# Mutating an antibody Fv against the exosome component CSL4

Our target was the exosome complex component CSL4 homolog (exos-1) of Caenorhabditis elegans: MLAETLVAPGDKVLDAIGEYRMGKGLYEANRRIFASVAGFVNVYGFRDKSDNLVQVIEVRRSEDQLDNELLPFHGAIVTAKVMAVGLRFAKCDIISIGDKVYKKRFSALLPKKKLRPLEPELSEPFKNFVRPNDYILAKVCEDAEIKDKFVLSIAEDELGVVLCRGRFGEPMQKVDWNTVVSTRTGKTEPRKMAKVPQKCTLPTQSVA

Our starting binder was this antibody Fv: VH: EVQLVQSGAEVKKPGESLKISCKASGYSFTSYWIGWVRQMPGKGLEWMGIIYPGDSDTNYAGKFKDQVTISADKSISTAYLQWSSLKASDTAMYYCARFYDDLYGYFDLWGQGTLVTVSS VL: DIQMTQSPSSLSASVGDRVTITCRASQSISSYLNWYQQKPGKAPKLLIYAASSLQSGVPSRFSGSGSGTDFTFTISSLQPEDIATYYCQQSYSTPYTFGQGTKVEIK

Predicted structure:
């Protein structure tokens, strides 16, 4: 399916803003979210001054991409696109770090063991967590066995899928941390969704 | 010695059940995927599916899903391919193979094959 | 599913000839491509993984190249023992599909 979500002014981007903060190139009408400029849909995350992970959705013009000299580094929060799902790894492209979109993509691996906090055995199929063409918010980490590739983790509750499409190419809406729904068909699909911290909540255990 | 040894050739009739085996030796059975590959007479190789014996995680190619069952018994280091009701179109050579899945994945160790013939 | 298409489906060459087989993927698979050799009556054998990495114990006359969608397998100097069918296989996305095979014969 289309790797870039290319939109024109007036195109609907979302049926509801949900947990995103609305970025540039968007406007709201009748509780729906529309593109205000031509470009591609982008979702990224960053930690604000209170160390909360914030998800932002925007439309970027193609000419607004900047040459980034900062390589993805250990501990960085990045946005990546899932390109393929294998047996033990999903193959991903890192597309941005924070609000800075890379001109080129960096190949990365998302190991199955990095999909959730470690349990002795992860029995669920990989496809219940991520699927090709999903956009994920992930942390760059090290792996003792993988030295020549960037390695990603979505094990923390705040990390995971931030944008995905259903089988008809329609935008999907988050139901909860493990489920998305098509507002077109009403059918659900499993995903590991990135969780947004709630105001005044008890501390969330997030270590892996 | 590191090897995969498959069960012997089978001659069956349509409708019969069958379970063929692949016994691993010389390596940690629970630490590698075991896949099954079909080769119909005069045809190429077809990836059927794969199992991780450590946790029984399985993955099937769509055309074989619900047509066969892949399983493993880690107490005897043996993987299985099973049909509940054979068809004449199941006549083929069946290979098991160990899948090395690290940075890159590939079948690095193959069984000798099991010929299954299904005819009335 | 990713379709793998090999070309040619068969070829005949003389001992010492350079043999080239191509494999095309229906979508980019980066460098996640393997080459196997299957001699008549035998199980397949891995020759090359990751598009170009030679498996241990495989003669250096075998080589592979390519990335993305187009891949090439080469035997630099064909030997009598190289009579076999050669298969490419992608390991990018499950199911890990094979090409249809290329039969190599000695003339």
């Amino acid at each position: 399916m289309l790797a870039e979500t290319l939109v024109a002014p007036g195109d609907k981007v979302l049926d509801a803003i949900g947990e995103y903060r609305m970025g540039k190139g968007l406007y709201e009408a009748n509780r729906r979210i529309f593109a205000s400029v031509a470009g591609f849909v982008n979702v990224y995350g960053f930690r604000d001054k209170s160390d909360n992970l914030v998800q932002v959705i925007e439309v970027r013009r193609s000419e607004d991409q900047l040459d980034n000299e900062l390589l993805p580094f250990h501990g960085a929060i990045v946005t990546a696109k899932v390109m393929a799902v294998g047996l033990r790894f999903a193959k991903c492209d890192i597309i941005s770090i924070g609000d800075k979109v890379y001109k080129k993509r960096f190949s990365a691996l998302l190991p199955k063991k990095k999909l959730r906090p470690l349990e002795p055995e992860l029995s669920e199929p990989f496809k219940n967590f991520v699927r090709p063409n999903d956009y994920i918010l992930a942390k760059v980490c090290e792996d003792a066995e993988i030295k020549d590739k960037f390695v990603l983790s979505i094990a923390e509750d705040e990390l995971g899928v931030v944008l995905c499409r259903g089988r008809f190419g329609e935008p999907m809406q988050k139901v909860d941390w493990n489920t998305v729904v098509s507002t077109r068909t009403g059918k659900t699909e499993p995903r590991k969704m990135a969780k947004v911290p709630q105001k005044c909540t008890l501390p969330t255990q997030s270590v892996a | 010695e590191v090897q995969l040894v498959q069960s012997g050739a089978e001659v069956k009739k349509p409708g019969e059940s069958l379970k063929i085996s692949c016994k691993a030796s010389g390596y940690s059975f629970t630490s590698y995927w075991i896949g099954w590959v079909r080769q119909m007479p005069g045809k190429g190789l077809e990836w059927m599916g794969i199992i991780y014996p450590g946790d029984s995680d399985t993955n099937y190619a769509g055309k074989f899903k619900d047509q066969v069952t892949i399983s493993a018994d880690k107490s005897i280091s043996t993987a299985y391919l099973q049909w509940s009701s054979l068809k004449a179109s199941d006549t083929a050579m069946y290979y098991c193979a160990r899948f090395y899945d690290d940075l890159y994945g590939y079948f690095d160790l193959w069984g000798q094959g099991t010929l299954v013939t299904v005819s009335s | 599913d990713i379709q793998m298409t090999q070309s040619p489906s068969s070829l005949s060459a003389s001992v010492g000839d350079r043999v080239t087989i191509t494999c095309r993927a229906s979508q980019s698979i980066s460098s996640y491509l393997n080459w196997y050799q299957q001699k008549p009556g035998k199980a397949p054998k891995l020759l090359i993984y990751a598009a170009s990495s030679l498996q241990s114990g495989v003669p250096s006359r075998f080589s592979g190249s390519g990335s993305g969608t187009d891949f090439t397998f080469t035997i630099s100097s064909l030997q009598p023992e190289d009579i076999a069918t050669y298969y490419c296989q992608q390991s990018y996305s499950t199911p890990y599909t094979f090409g249809q095979g290329t039969k190599v014969e000695i003339k």

Numbering runs sequentially along each chain. I'll label binder residues VH or VL; unlabelled residues belong to the target.

The site centred on a loop carrying Leu87 and Arg88, and a strand carrying Lys91. At the start, VH Trp33, VH Ile50 and VH Phe99 gathered around Leu87, VH Tyr52 met Arg88, and VL Tyr32 and VL Tyr92 lay against Lys91. Every structure and change in binding here was computed, not measured.

## VH L103Y and VL S91Y/S93D

The prediction was that VH L103Y with VL S91Y/S93D probably rendered the binder less potent than the starting baseline. VH Leu103 had rested on Ile146; in a shifted pose, the tyrosine met Ala84 and hydrogen-bonded to Lys91. VL Asp93 reached Lys127, but VL residue 91 lost its backbone hydrogen bond to Lys91. The baseline stayed.

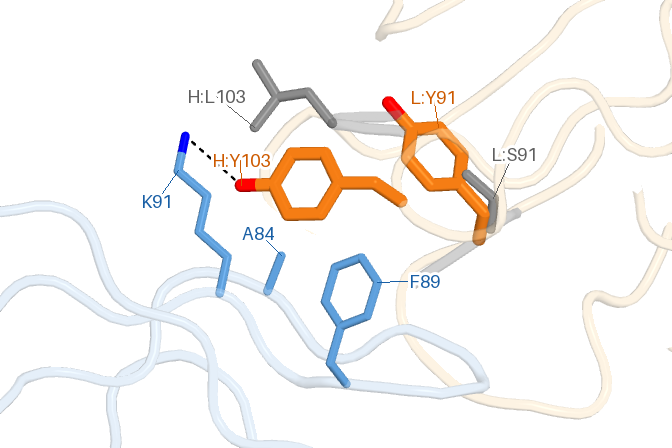
VH L103Y and VL S91Y near Ala84, Phe89 and Lys91, with the old binder overlaid on the new pose, old side chains gray, new ones orange and target residues blue. Each close-up shows one of several predicted models, with close polar atoms joined by dashes; only those that persist from model to model count as bonds in the text.

## VH G35N/N59E/L103S

What VH G35N/N59E/L103S did, basically, was sharply reduce predicted binding. VH Asn59 had leaned on Leu87 and VH Leu103 on Ile146, while VH Gly35 had no regular partner. The candidate could not be placed reliably, so I can't apportion blame.

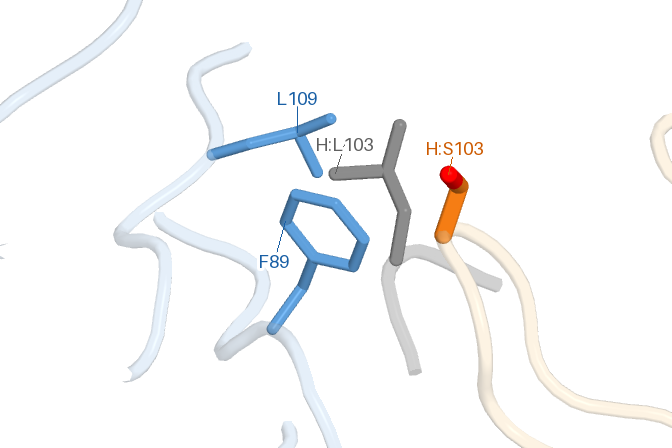
VH L103S with Phe89 and Leu109, the old binder overlaid on the new pose.

## VH D102L/L103S

With VH D102L/L103S, the binder was expected to bind far less avidly. VH Asp102 had sat near the similarly charged Glu145, so removing its charge might have seemed helpful. But the leucine against Ile146 went too, and no dependable pose emerged.

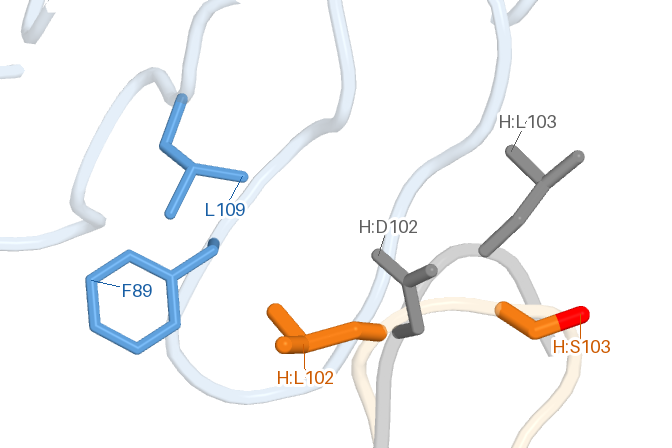
VH D102L/L103S with Phe89 and Leu109, overlaid in the new pose.

## VL Y92K

When VL Y92K was introduced, modelled binding weakened greatly. The tyrosine had covered Ala84 and Lys91, its backbone hydrogen-bonding to the latter. The candidate's placement was uncertain, but I suspect that trading a broad ring for a positive charge suited Lys91 poorly.

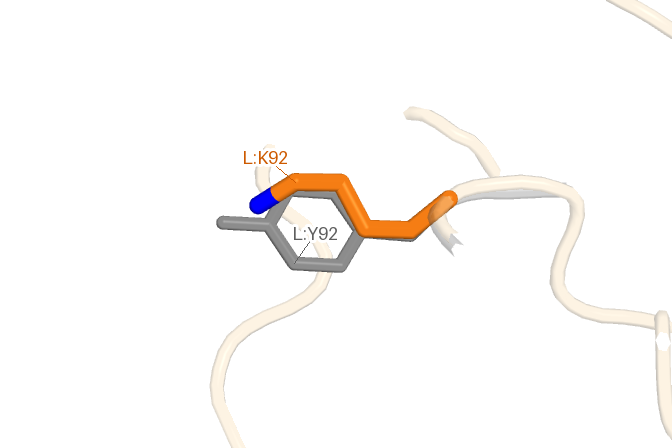
VL Y92K overlaid in the new pose, with no target residue near enough to draw.

## VH L103D

The way I see it, VH L103D was a predicted gain for binding, and it became the baseline. The aspartate gave up Ile146 and only grazed Lys149. Elsewhere, VL Ser93 gained a hydrogen bond to the Val85 backbone, and VH Lys65 no longer sat near the like charge of Lys127. Those changes may have helped; the aspartate's own contact explained little.

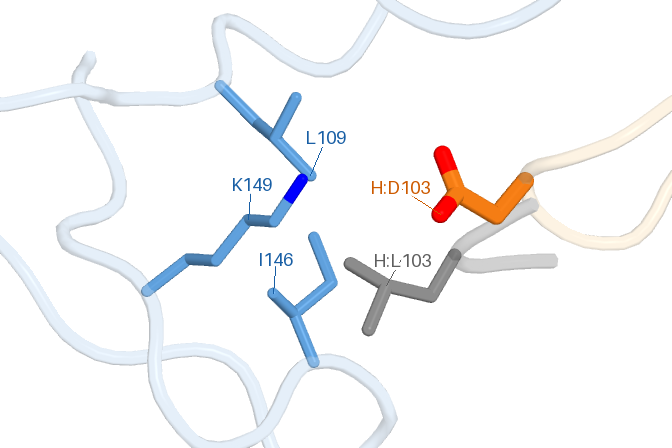
VH L103D with Leu109, Ile146 and Lys149.

## VH I50F/Y52W and VL Y96I

According to the prediction, VH I50F/Y52W with VL Y96I made the binder far worse at holding the target. VH Ile50 and VL Tyr96 had flanked Leu87, the tyrosine hydrogen-bonding to its backbone, and VH Tyr52 had supported Arg88. Larger VH rings and a missing hydroxyl may have spoiled that fit, though no trustworthy pose showed it.

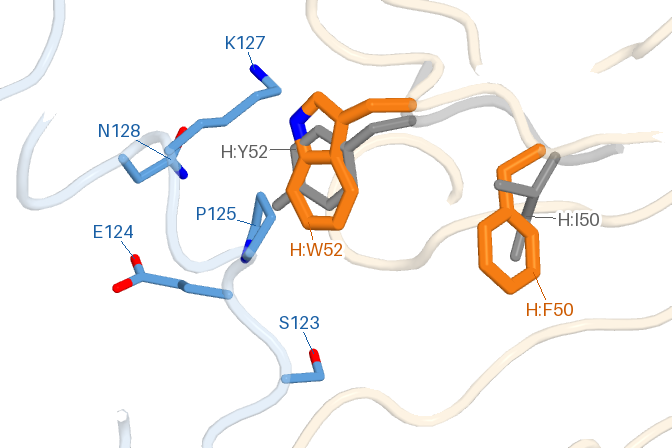
VH I50F/Y52W with Glu124, Pro125 and Lys127, overlaid in the new pose.

## VH D103E

VH D103E rendered the binder, by prediction, about as potent as the baseline. The longer acid lost the faint touch on Lys149 and found no lasting partner, suggesting that this touch mattered little. VH Asp103 stayed.

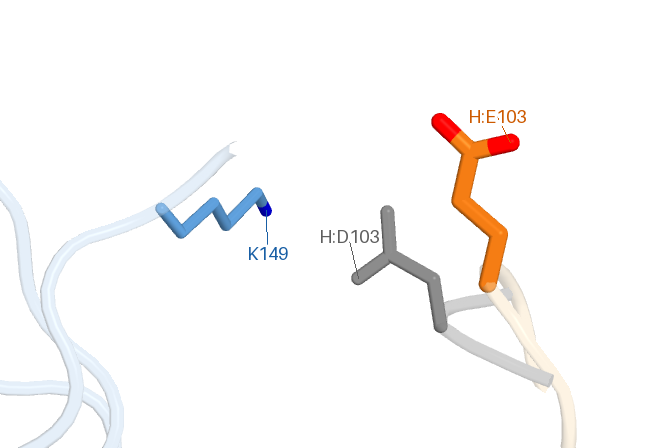
VH D103E with Lys149.

## VH D102Y/D103G and VL S93D

What VH D102Y/D103G with VL S93D did was boost computed binding, and all three mutations entered the baseline. The pose shifted. VH residue 102, previously unengaged, now laid a ring against hydrophobic Phe89 and Leu109. VH Gly103 left Lys149 and hydrogen-bonded to Gly86, backbone to backbone. VL Asp93 exchanged Ala84 and Val85 for a salt bridge with Lys127. Together, these gains apparently outweighed losing the contacts of VH Ile50 and VH Asn59 with Leu87.

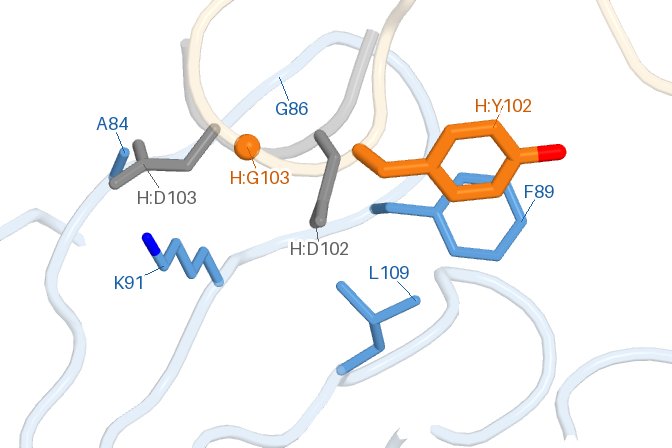
VH D102Y/D103G with Gly86, Phe89 and Leu109, overlaid in the new pose.

## VH Y102N/G103Y

With VH Y102N/G103Y, the binder was predicted to bind much less avidly. The mutations removed the ring on Phe89 and Leu109 and replaced the glycine bonded to Gly86. No convincing arrangement took their place, and the baseline held.

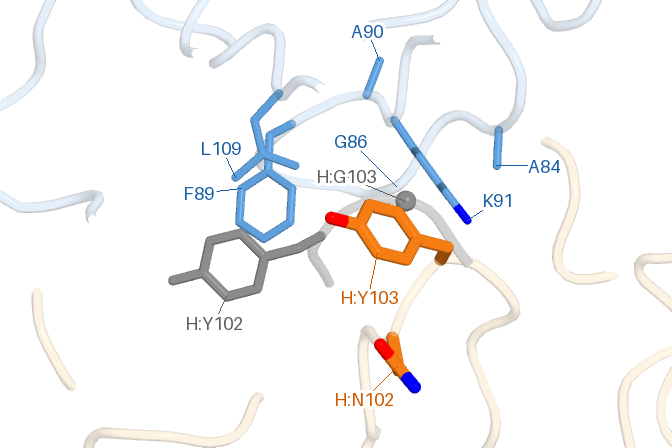
VH Y102N/G103Y with Gly86, Phe89, Lys91 and Leu109.

## VH G103D and VL S91H/T94F

Once VH G103D and VL S91H/T94F went in, predicted binding fell steeply, and the pose was unresolved. Neither VL position had been in steady contact. The close backbone approach to Gly86 may have needed glycine, but the added VL bulk could equally have been responsible.

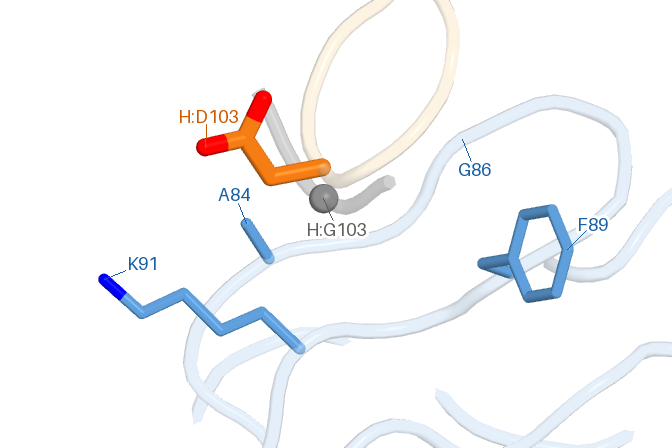
VH G103D with Ala84, Gly86, Phe89 and Lys91.

## VH D57E/Y102N/G103Y/G105S

As I read it, VH D57E/Y102N/G103Y/G105S was a large gain for predicted binding, and this candidate became the baseline. The pose moved again. VH Tyr103 gave up the glycine's bond to Gly86, settled against Lys91, Ser107, Leu109 and Lys149, and hydrogen-bonded to Asp93. VH Asn102 left Phe89 and Leu109, offering its backbone to Lys91. That lysine also gained a salt bridge from VH Asp101 and a hydrogen bond from VH Ser105, where glycine had been idle. VH Glu57 kept the aspartate's salt bridge to Arg88.

Notice that VH Y102N/G103Y alone had fared badly on the same baseline. The difference lay in VH D57E, VH G105S or both. The serine's new bond is a tempting explanation, but no candidate isolated it.

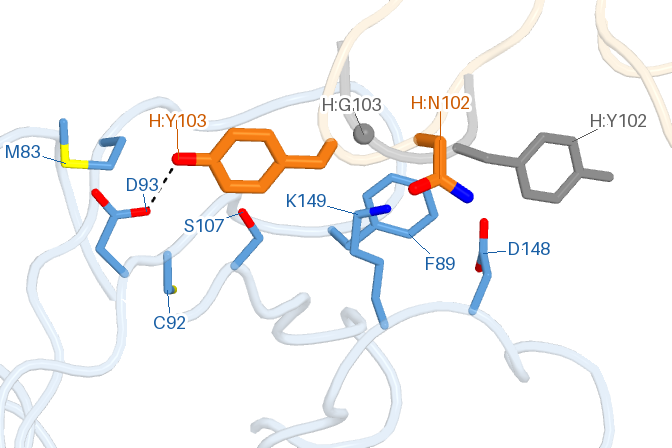
VH Y102N/G103Y with Phe89, Asp93, Ser107 and Lys149, overlaid in the new pose.

## VH N102F/Y103V

By the prediction, VH N102F/Y103V left the binder much worse at holding the target. The phenylalanine reached Phe89, Leu109 and Lys149, but valine kept only Lys91 among the tyrosine's partners. Lys91 also lost VH Asp101, VH Ser105 and VL Tyr32. New hydrophobic contact seemingly could not replace that network.

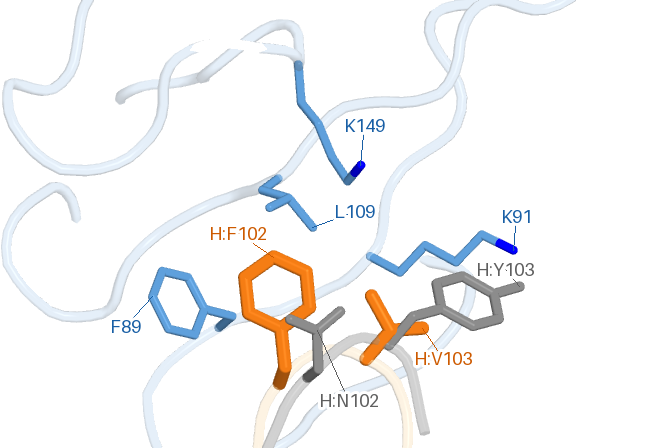
VH N102F/Y103V with Phe89, Lys91, Leu109 and Lys149, overlaid in the new pose.

## VH E57D and VL S91E/T94Y

VH E57D with VL S91E/T94Y rendered the modelled binder far less potent than the baseline. Locally, things looked attractive: VH Asp57 still paired with Arg88, and two glancing contacts became a salt bridge from VL Glu91 to Lys91 and a VL Tyr94 ring against Leu87. However, Lys91 lost its bonds to VH Asp101 and VH Asn102, and Leu87 lost VH Phe99. The newcomers may have displaced better partners.

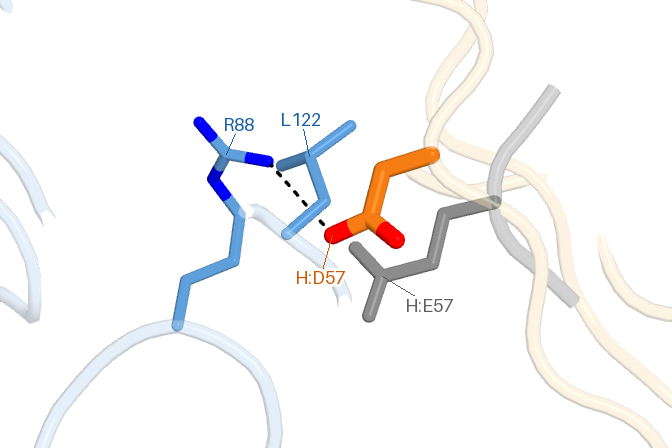
VH E57D with Arg88 and Leu122.

## VH E57D and VL S91E

What VH E57D with VL S91E did, basically, was cut predicted binding severely, even with VL Thr94 intact. The Arg88 bridge survived, and VL Glu91, like the serine, only brushed Lys91. Yet VH Asp101 again lost its bridge to that lysine. A competing acid or the shorter reach of VH Asp57 might have been the cause; the two were never separated.

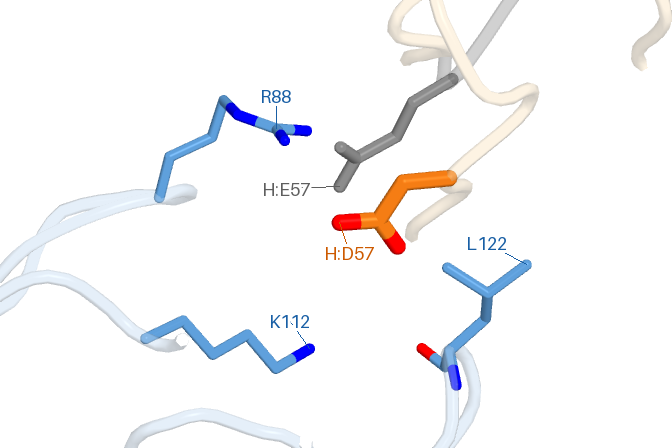
VH E57D with Arg88, Lys112 and Leu122.

## The resulting design and what the target favored

The best design carried VH D57E/D102N/L103Y/G105S and VL S93D. Its interface was modelled with confidence, and its predicted binding far exceeded that of the start.

Here is its sequence: VH: EVQLVQSGAEVKKPGESLKISCKASGYSFTSYWIGWVRQMPGKGLEWMGIIYPGDSETNYAGKFKDQVTISADKSISTAYLQWSSLKASDTAMYYCARFYDNYYSYFDLWGQGTLVTVSS VL: DIQMTQSPSSLSASVGDRVTITCRASQSISSYLNWYQQKPGKAPKLLIYAASSLQSGVPSRFSGSGSGTDFTFTISSLQPEDIATYYCQQSYDTPYTFGQGTKVEIK

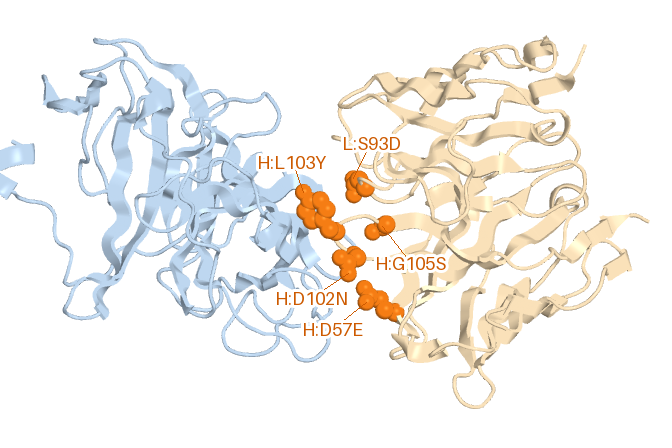
The whole final complex, with the target pale blue, the binder pale orange and side chains differing from the start as orange spheres.

So what did the predictions favor? Around Leu87, they favored a largely hydrophobic cradle of VH Trp33, VH Ile50, VH Asn59, VH Phe99 and VL Tyr96. Arg88 took rings and acids: VH Trp33 and VH Tyr52 alongside it, VH Asp55 and VH Glu57 answering its charge.

Lys91 took an acid at VH 101, a backbone bond from VH 102 and a small hydroxyl at VH 105, with VL Tyr32 beside it. VH Tyr103 extended the interface to Asp93 and Lys149, though tyrosine there paid off only with its companion mutations. On Ala84, tyrosine at VL 92 was strongly preferred to lysine.

The predictions argued against remodelling the Leu87 cradle wholesale, and for caution at VL Ser91, whose replacements, never tried alone, appeared only in rejected candidates. Above all, they favored keeping the network around Lys91 intact over adding contacts at its expense.